# An antibody Fv against a DUF2187 domain-containing protein

The binder covers a surface of the DUF2187 domain-containing protein made of several strands, a loop leading into a helix, and the C-terminal tail. Acidic and hydrophobic side chains lie close together there. The structures and binding outcomes described here are all computed, so they are plausible estimates rather than measurements.

Target: MLNIEVGKSYICKPIGVTNEVVGYIEHTYTNTAVVLVESYEQCDHFVIDEKQFRVLVKLTDIYAPVEMVS

Starting design: VH: QVQLVQSGAEVKKPGSSVKVSCKASGGTFSDYFFSWVRQAPGQGLEYLGYINPQIGLTRYNQKFKGRVTITADKSTSTAYMELSSLRSEDTAVYYCARSYIGVLSLRGLDYWGQGTMVTVSS VL: DVVMTQSPLSLPVTLGQPASISCRSSQSVYHEYLGNLLYWFQQRPGQSPRRLIYKASNRASGVPDRFSGSGSGTDFTLKISRVEAEDVGVYYCMQSLQLPPTFGQGTKLEIK

The predicted pose of the binder on its target:
Amino acid sequence: MLNIEVGKSYICKPIGVTNEVVGYIEHTYTNTAVVLVESYEQCDHFVIDEKQFRVLVKLTDIYAPVEMVS
Amino acid sequence: QVQLVQSGAEVKKPGSSVKVSCKASGGTFSDYFFSWVRQAPGQGLEYLGYINPQIGLTRYNQKFKGRVTITADKSTSTAYMELSSLRSEDTAVYYCARSYIGVLSLRGLDYWGQGTMVTVSS
Amino acid sequence: DVVMTQSPLSLPVTLGQPASISCRSSQSVYHEYLGNLLYWFQQRPGQSPRRLIYKASNRASGVPDRFSGSGSGTDFTLKISRVEAEDVGVYYCMQSLQLPPTFGQGTKLEIK
Repeated sequence: MLNIEVGKSYICKPIGVTNEVVGYIEHTYTNTAVVLVESYEQCDHFVIDEKQFRVLVKLTDIYAPVEMVS
Repeated sequence: QVQLVQSGAEVKKPGSSVKVSCKASGGTFSDYFFSWVRQAPGQGLEYLGYINPQIGLTRYNQKFKGRVTITADKSTSTAYMELSSLRSEDTAVYYCARSYIGVLSLRGLDYWGQGTMVTVSS
Repeated sequence: DVVMTQSPLSLPVTLGQPASISCRSSQSVYHEYLGNLLYWFQQRPGQSPRRLIYKASNRASGVPDRFSGSGSGTDFTLKISRVEAEDVGVYYCMQSLQLPPTFGQGTKLEIK
């Protein structure tokens, strides 16, 4: 069971985004989290930019921590 | 043509601060993370931290205990690194380097600046 | 911090002969979703580092195909199939799985 922490980054699959992203957890709710997108596929740029880099992710679609993105 | 051009060499006294600039050209500034890496004379490489200018997020090597501050100015396409409370062991060449922000692109530090020598002596 | 250990630290090679550099990490640098977060850099005398290999085995753009990377988990190798005079310099491995990213000590390649 993944323990999701505000202020940590994870690879996840956001609602309404085609590909996975790496992003930083800003808030958690009961079943979802708000994720600030740090890294993403170029083909998703337009969608992510429209969301101002903040995407909603089901907690079950947060897969693994990512400590460094480079 | 990608270029990272750093500010000139600095000679500093112990206890002071230094701020090194890194001006990027070629490509879109906000599509990249900007990292800082140093190399003491005759030594290997040591990572200091990075900034994601798109969202303003920074991450630091905790070895420096808040002595390092990394910032970016998107309007001038310039990243900065400030190191405070300087000691003689901080004498090194300081490099900026960039990496593309794409998840599939985790291709590492693809372009490096020319380096900035910082000498700390009394 | 993840400790990166390179061997050899000094590597004299005859021009045109192969060279091999080992990098070993104190813990796995493998991410189940992102792969082996292991990179190789070349630093020629008096120059900034240059990326050669990313994610263990991928050659960076503009890097000659005589350079190749292999390995997984904790053990990685950089190979140069035929050393040329321009290959003189110090080679570093780096992991980026954990903060801070850490470098090996470097391997100085010289022509005999």

Numbering is sequential along each chain and follows no antibody scheme. Binder residues carry VH or VL, and residues without a chain label belong to the target. Each trial is made on the baseline, the best design so far, and compared with it.

## CDR-L3 and CDR-H3

Trial 1 makes VL p.Leu99Asn in CDR-L3, where the leucine rests against Glu67 and hydrogen-bonds to it through its own backbone. The predicted call is essentially no change in binding, and the baseline stands. The asparagine keeps those contacts and adds bonds to the Met68 and Val69 backbone, while VH Val103 loses its bond to Ser39. The gains and the loss may cancel.

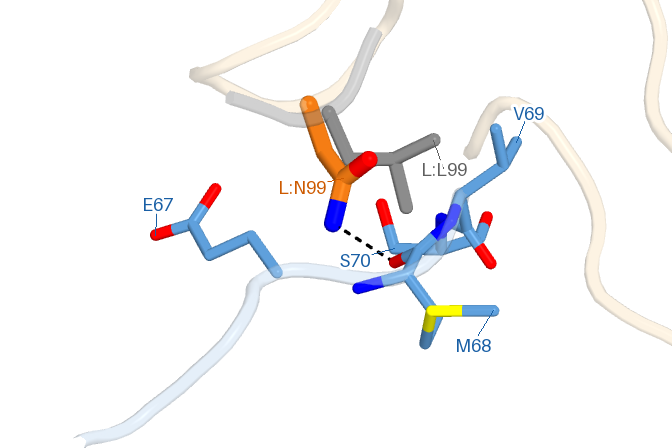
VL p.Leu99Asn beside Glu67, Met68, Val69 and Ser70, with the old side chain gray, the new one orange and target residues blue. These views use one predicted model apiece and draw its polar contacts as dashes; only those that persist from model to model count as bonds in the text.

Trial 2, VH p.Tyr100Asn, replaces a CDR-H3 ring that lies against Gln42. For this variant, we'd expect binding on par with the baseline's, so the tyrosine stays. The asparagine makes no lasting target contact, which suggests that the ring's packing contributes little.

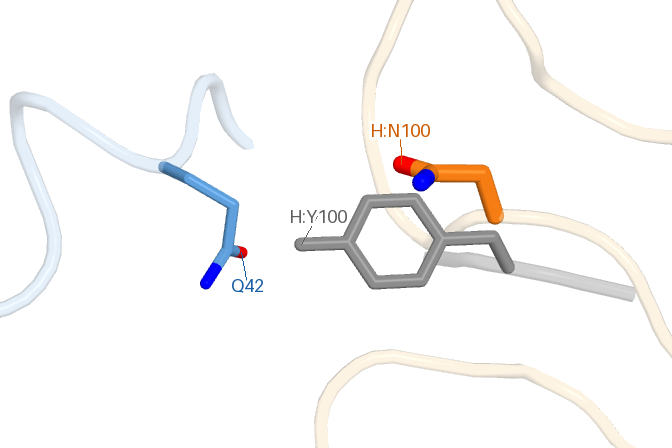
VH p.Tyr100Asn near Gln42.

## CDR-H1 and CDR-L3 around Glu38 and the tail

Trial 3 pairs VH p.Phe33Val with VL p.Ser96Glu. The CDR-H1 phenylalanine contacts Glu38 and Val69, and the CDR-L3 serine only grazes Met68 and Ser70. Against the baseline, the variant is predicted to bind tighter, and both mutations are carried forward.

The valine just brushes Val69, and the glutamate hydrogen-bonds to Ser70. CDR-H3 gains backbone-to-backbone bonds from VH Gly102 to Gln42 and from VH Val103 to Tyr40, while VH Arg59 trades its Glu38 salt bridge for a bond to the Gly7 backbone. Removing the ring may let CDR-H3 settle closer, but neither mutation can be credited alone.

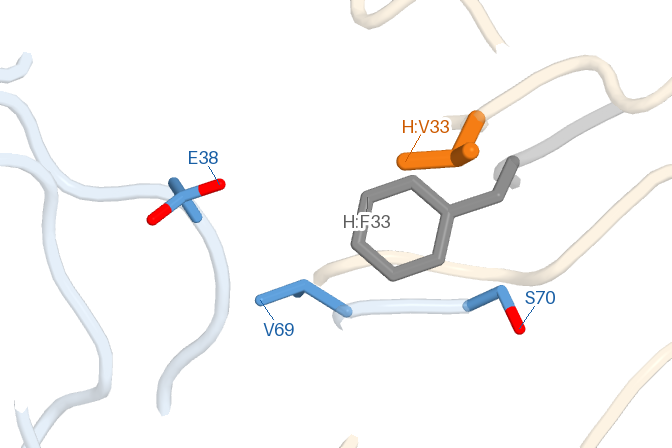
VH p.Phe33Val with Glu38, Val69 and Ser70.

Trial 4 makes VH p.Val33Tyr, replacing the valine that skims Val69. Under this mutation, predicted affinity falls sharply, and the valine stays. The tyrosine contacts Glu38, Val69 and Ser70 and bonds to the Glu38 backbone, but the newly gained CDR-H3 backbone bonds disappear. Its bulk seems to buy local contact at the expense of the wider fit.

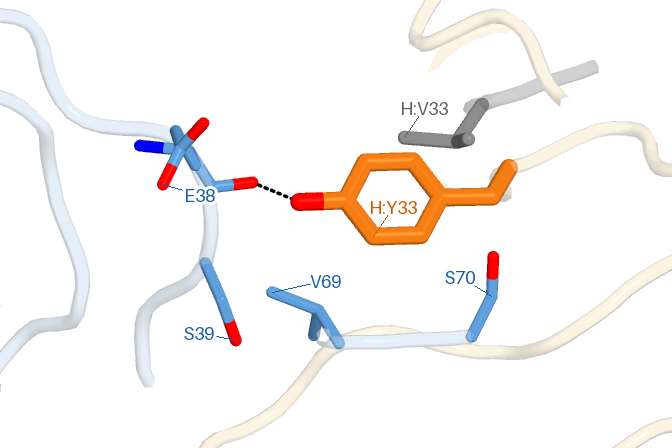
VH p.Val33Tyr with Glu38, Ser39, Val69 and Ser70.

Trial 5 tests VH p.Val33Trp at the same lightly engaged site beside Val69. It leaves the Fv a much weaker predicted binder and is dropped. The tryptophan lies against Glu38 and Val69 and bonds to the Glu38 backbone, while VH Tyr47 and VH Tyr50 lose Met68. Together with the tyrosine result, this suggests that large rings here disturb neighbouring contacts.

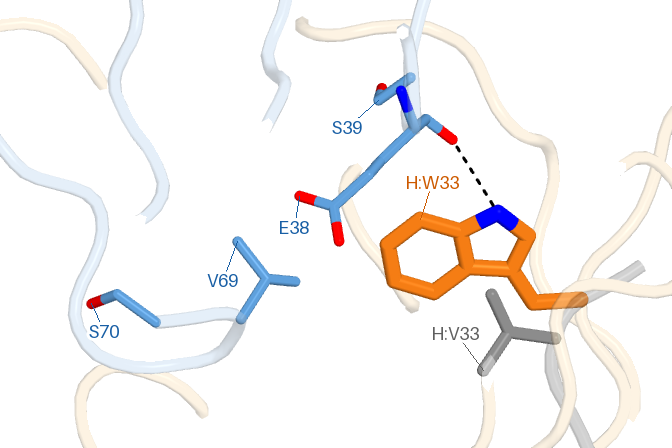
VH p.Val33Trp with Glu38, Ser39, Val69 and Ser70.

## The VH loops across the strands, the Tyr40 loop and the tail

Trial 6 combines VH p.Tyr50Arg and VH p.Leu104Gly. The CDR-H2 tyrosine touches Met68. The CDR-H3 leucine spreads over Glu20 to Val22 and Ser39 to Glu41, and pairs its backbone with that of Tyr40. The computed verdict is a severely impaired binder, and neither mutation is kept.

The arginine bonds to the Met68 and Val69 backbone, but the glycine offers only a backbone bond to Glu41. Losing the leucine's broad packing and loosening the loop is a plausible cause, though the arginine may share responsibility.

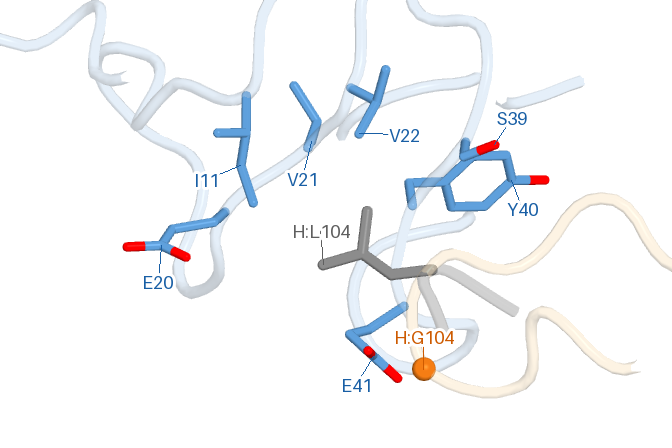
VH p.Leu104Gly facing Glu20 to Val22 and Ser39 to Glu41.

Trial 7 looks at VH p.Arg59Lys with VH p.Ile101Leu. The CDR-H2 arginine bonds to Ser9 and the Gly7 backbone, while the CDR-H3 isoleucine leans on Tyr40 and bonds through its backbone to Ser39 and Tyr40. The predicted call is greatly reduced binding, so the baseline stands.

The leucine preserves the isoleucine's contacts, but the lysine scarcely reaches Ser9 and Glu67, and VH Gly102 and VH Val103 lose their backbone pairing. Lysine's more limited hydrogen bonding may be responsible, although this trial cannot separate the mutations.

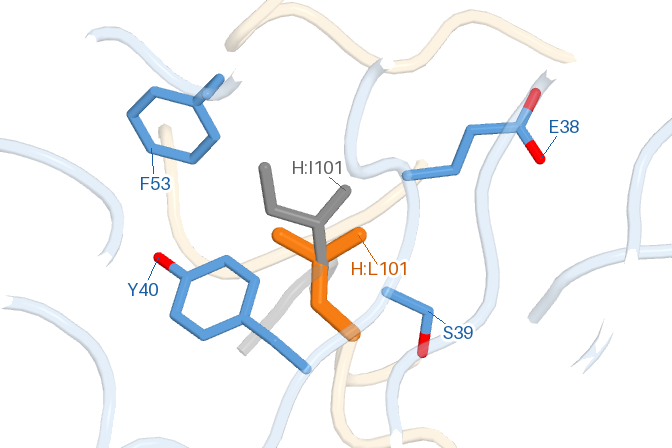
VH p.Ile101Leu with Glu38, Ser39, Tyr40 and Phe53.

Trial 8 again makes VH p.Ile101Leu beside Tyr40, now with VH p.Ser35Tyr at a CDR-H1 serine that hardly meets Ser70. We'd expect binding far weaker than the baseline's, and both are discarded. The tyrosine finds no stable target contact, the leucine keeps its backbone bonds without the Tyr40 packing, and VH Leu106 loses its packing against Val69. Crowding by the new ring is possible, but the contacts do not clearly explain so large a drop.

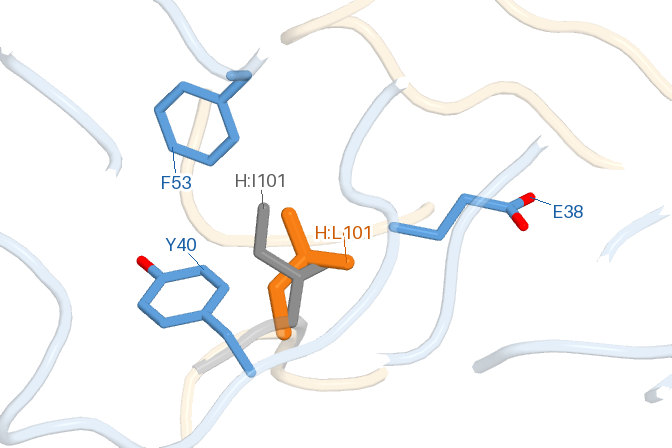
VH p.Ile101Leu with Glu38, Tyr40 and Phe53.

Trial 9 joins VH p.Leu104Phe, at the leucine covering the patch around Val21 and Tyr40, with VL p.Glu96Ser, at the glutamate bonded to Ser70. Compared with the baseline, the variant is predicted to bind more weakly and is set aside. The phenylalanine only grazes Glu41, the serine has no steady partner, and VH Val103 takes over Val21 and Val22. The ring may fit this patch poorly, though the lost Ser70 bond could also matter.

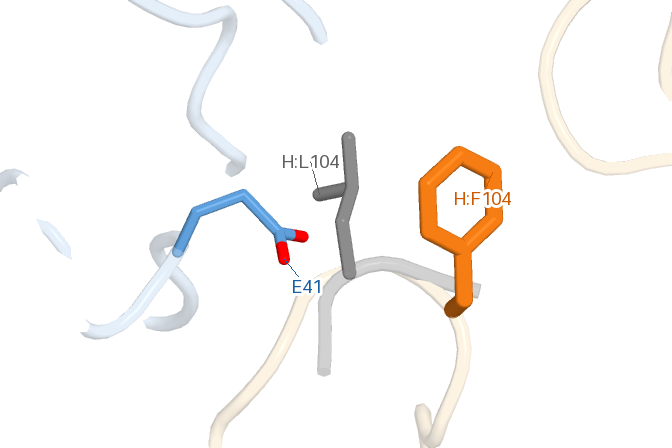
VH p.Leu104Phe near Glu41, with the old binder laid onto the new pose.

## The tail and the strand leading into it

Trial 10 makes VH p.Tyr50Asn, replacing the ring that rests on Met68. Under this mutation, predicted affinity goes up, and the variant becomes the baseline. The asparagine hydrogen-bonds to the Val69 backbone. VH Arg59 leaves Gly7, regains its Glu38 salt bridge and bonds to the Glu67 backbone. A compact amide appears to suit the tail's exposed peptide groups. Arginine also reaches that backbone in trial 6, but its effect there cannot be read separately.

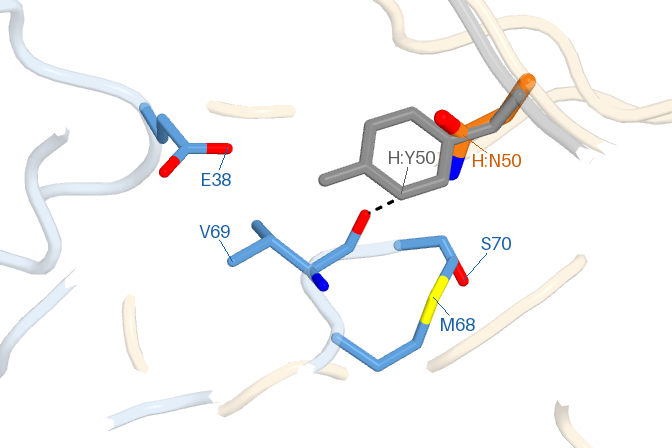
VH p.Tyr50Asn with Glu38, Met68, Val69 and Ser70.

Trial 11, VL p.Tyr33Ala, changes a CDR-L1 tyrosine lying across Ile11, Tyr63 and Ala64. The mutation leaves a far weaker binder in the prediction and is not kept. The alanine retains only a faint touch on Ile11, and the bond from VH Asn50 to Val69 is lost. A methyl group probably cannot cover this hydrophobic patch as the ring does.

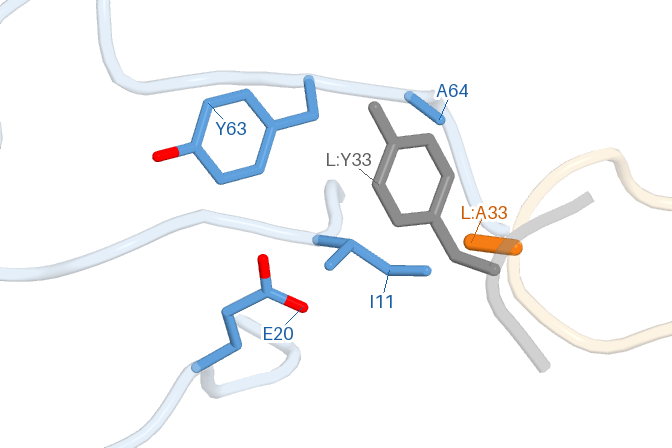
VL p.Tyr33Ala with Ile11, Glu20, Tyr63 and Ala64.

Trial 12 makes VH p.Leu106Asn at a CDR-H3 leucine now only loosely in touch with Ser39, Met68, Val69 and Ser70. The computed verdict is an improved binder, and the mutation joins the baseline. The asparagine bonds to the Met68 backbone, although VH Ile101 and VH Leu104 give up some packing. As at VH position 50, a short polar side chain seems to serve the tail better than hydrophobic contact.

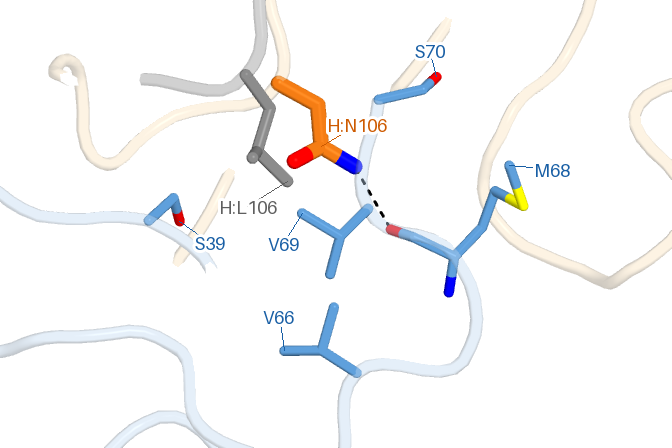
VH p.Leu106Asn with Ser39, Val66, Met68, Val69 and Ser70.

## CDR-H2 and CDR-L1

Trial 13 tests VH p.Arg59Lys alone. The arginine now links Ser9, Glu38 and the Glu67 backbone. The predicted call is a large loss of binding, so the arginine stays. The lysine keeps the salt bridge and the Glu67 bond but misses Ser9, and the backbone pairing of VH Gly102 and VH Val103 is lost, as in trial 7. Charge alone appears insufficient: arginine's broad guanidinium group can bridge partners that a single amine cannot.

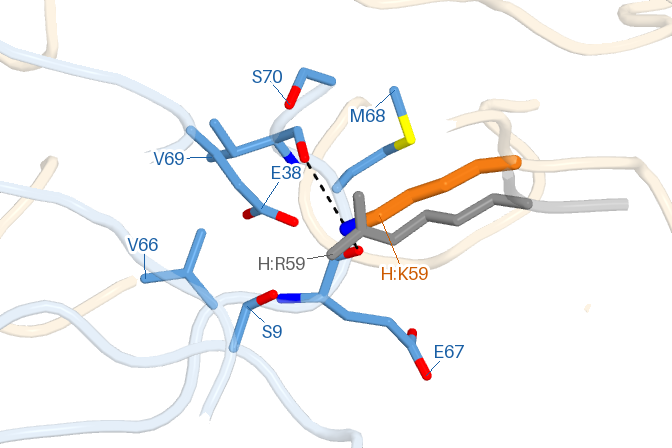
VH p.Arg59Lys with Ser9, Glu38 and the tail from Val66 to Ser70.

Trial 14 makes VL p.Val29Leu at a CDR-L1 position with no persistent target contact. We'd expect binding about equal to the baseline's, and the valine is retained. The leucine does not engage the target either, which probably explains the tolerance.

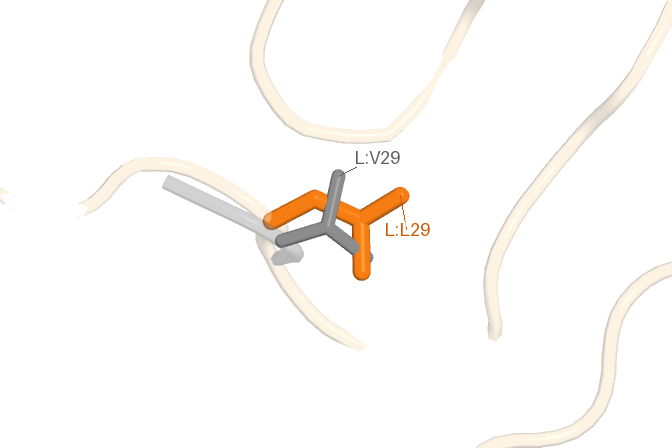
VL p.Val29Leu, with no target residue close enough to be drawn.

Trial 15, VH p.Leu57Asp, replaces a CDR-H2 leucine that sits against Tyr24 and Glu38. Set against the baseline, the variant is predicted to bind far more weakly and is dropped. The aspartate gives up that packing and puts a negative charge close to Glu38. Repulsion likely unsettles the wider interface, where contacts with Met68, Val69 and Gln42 are also lost.

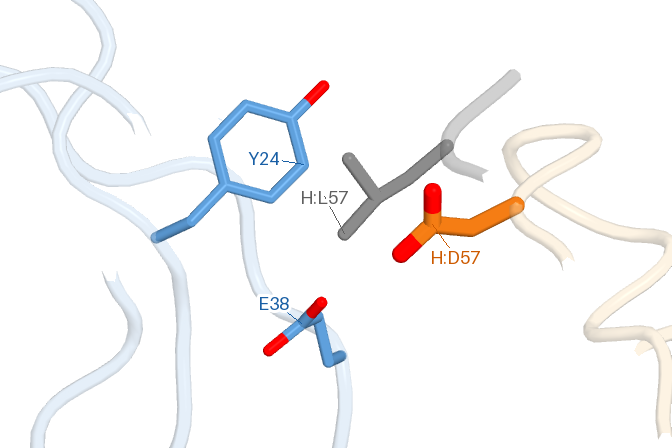
VH p.Leu57Asp with Tyr24 and Glu38.

## CDR-H3 between the helix and the tail

Trial 16 combines VH p.Gly102Glu and VH p.Leu109Phe. The glycine pairs its backbone with that of Gln42, and the leucine just reaches Ser70. Under these mutations, predicted affinity goes down, and neither is kept.

The glutamate preserves the Gln42 bond and adds packing and hydrogen bonds with Tyr40 and His45, while the phenylalanine still only grazes Ser70. VH Leu104, however, loses Glu20, Val21 and its Ser39 bond. Either larger side chain may be shifting the loop.

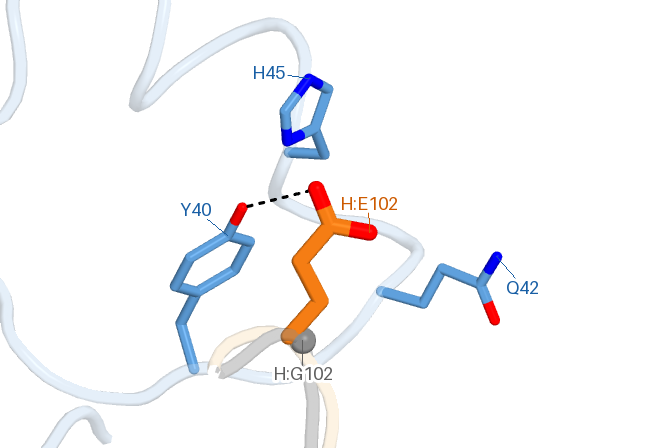
VH p.Gly102Glu with Tyr40, Gln42 and His45.

Trial 17 makes VH p.Asn106Arg at the asparagine bonded to the Met68 backbone. The computed verdict is a strongly impaired binder, and the asparagine stays. The arginine keeps that bond and touches Val69, but VH Asn50 loses its Val69 bond and VH Tyr47 loses Met68. With leucine and arginine both trailing asparagine, the site seems to prefer a side chain that is both polar and small.

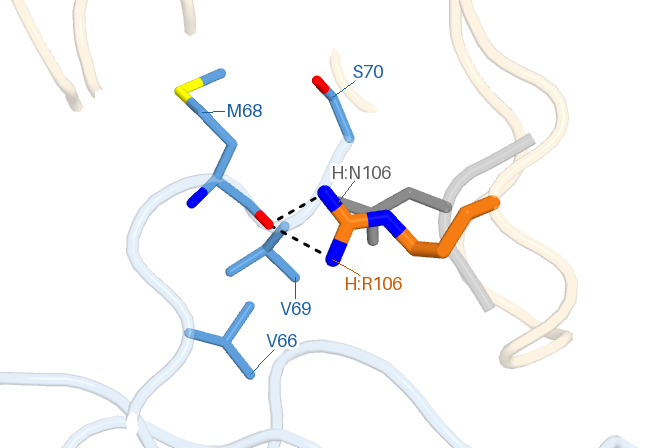
VH p.Asn106Arg with Val66, Met68, Val69 and Ser70.

## The whole interface

The best design comes from trial 12 and carries VH p.Phe33Val, VH p.Tyr50Asn, VH p.Leu106Asn and VL p.Ser96Glu. It is predicted to bind far better than the starting design, and its interface is modelled with confidence.

Final design: VH: QVQLVQSGAEVKKPGSSVKVSCKASGGTFSDYVFSWVRQAPGQGLEYLGNINPQIGLTRYNQKFKGRVTITADKSTSTAYMELSSLRSEDTAVYYCARSYIGVLSNRGLDYWGQGTMVTVSS VL: DVVMTQSPLSLPVTLGQPASISCRSSQSVYHEYLGNLLYWFQQRPGQSPRRLIYKASNRASGVPDRFSGSGSGTDFTLKISRVEAEDVGVYYCMQELQLPPTFGQGTKLEIK

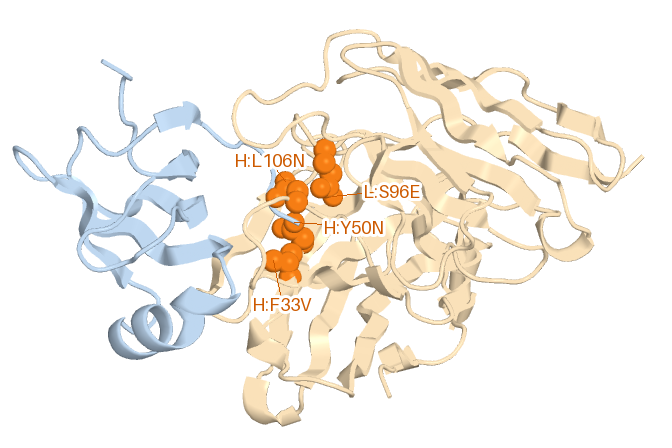
The final complex, with the target pale blue, the binder pale orange and the side chains that differ from the start as orange spheres.

Along the tail, the predictions favor short amides at VH positions 50 and 106, bonded to the Val69 and Met68 backbone. They also favor a small residue at VH position 33 together with VL Glu96 at Ser70, a gain seen only as a pair.

On the strands, they favor an aromatic ring at VL position 33 over Ile11, Tyr63 and Ala64, a hydrophobic residue at VH position 57 against Tyr24 and Glu38, and arginine at VH position 59 joining Ser9, Glu38 and Glu67. CDR-H3 appears best with its backbone paired to Tyr40 and Gln42 and with VH Leu104 covering Glu20, Val21 and Glu41, although VH positions 101, 102 and 104 are tested only alongside other mutations.

The predictions disfavor large rings at VH position 33, negative charge beside Glu38, lysine at VH position 59 and arginine at VH position 106. Extra contacts at the mutated residue are a poor guide here: the favored designs engage the tail while keeping CDR-H3 seated along the Tyr40 loop.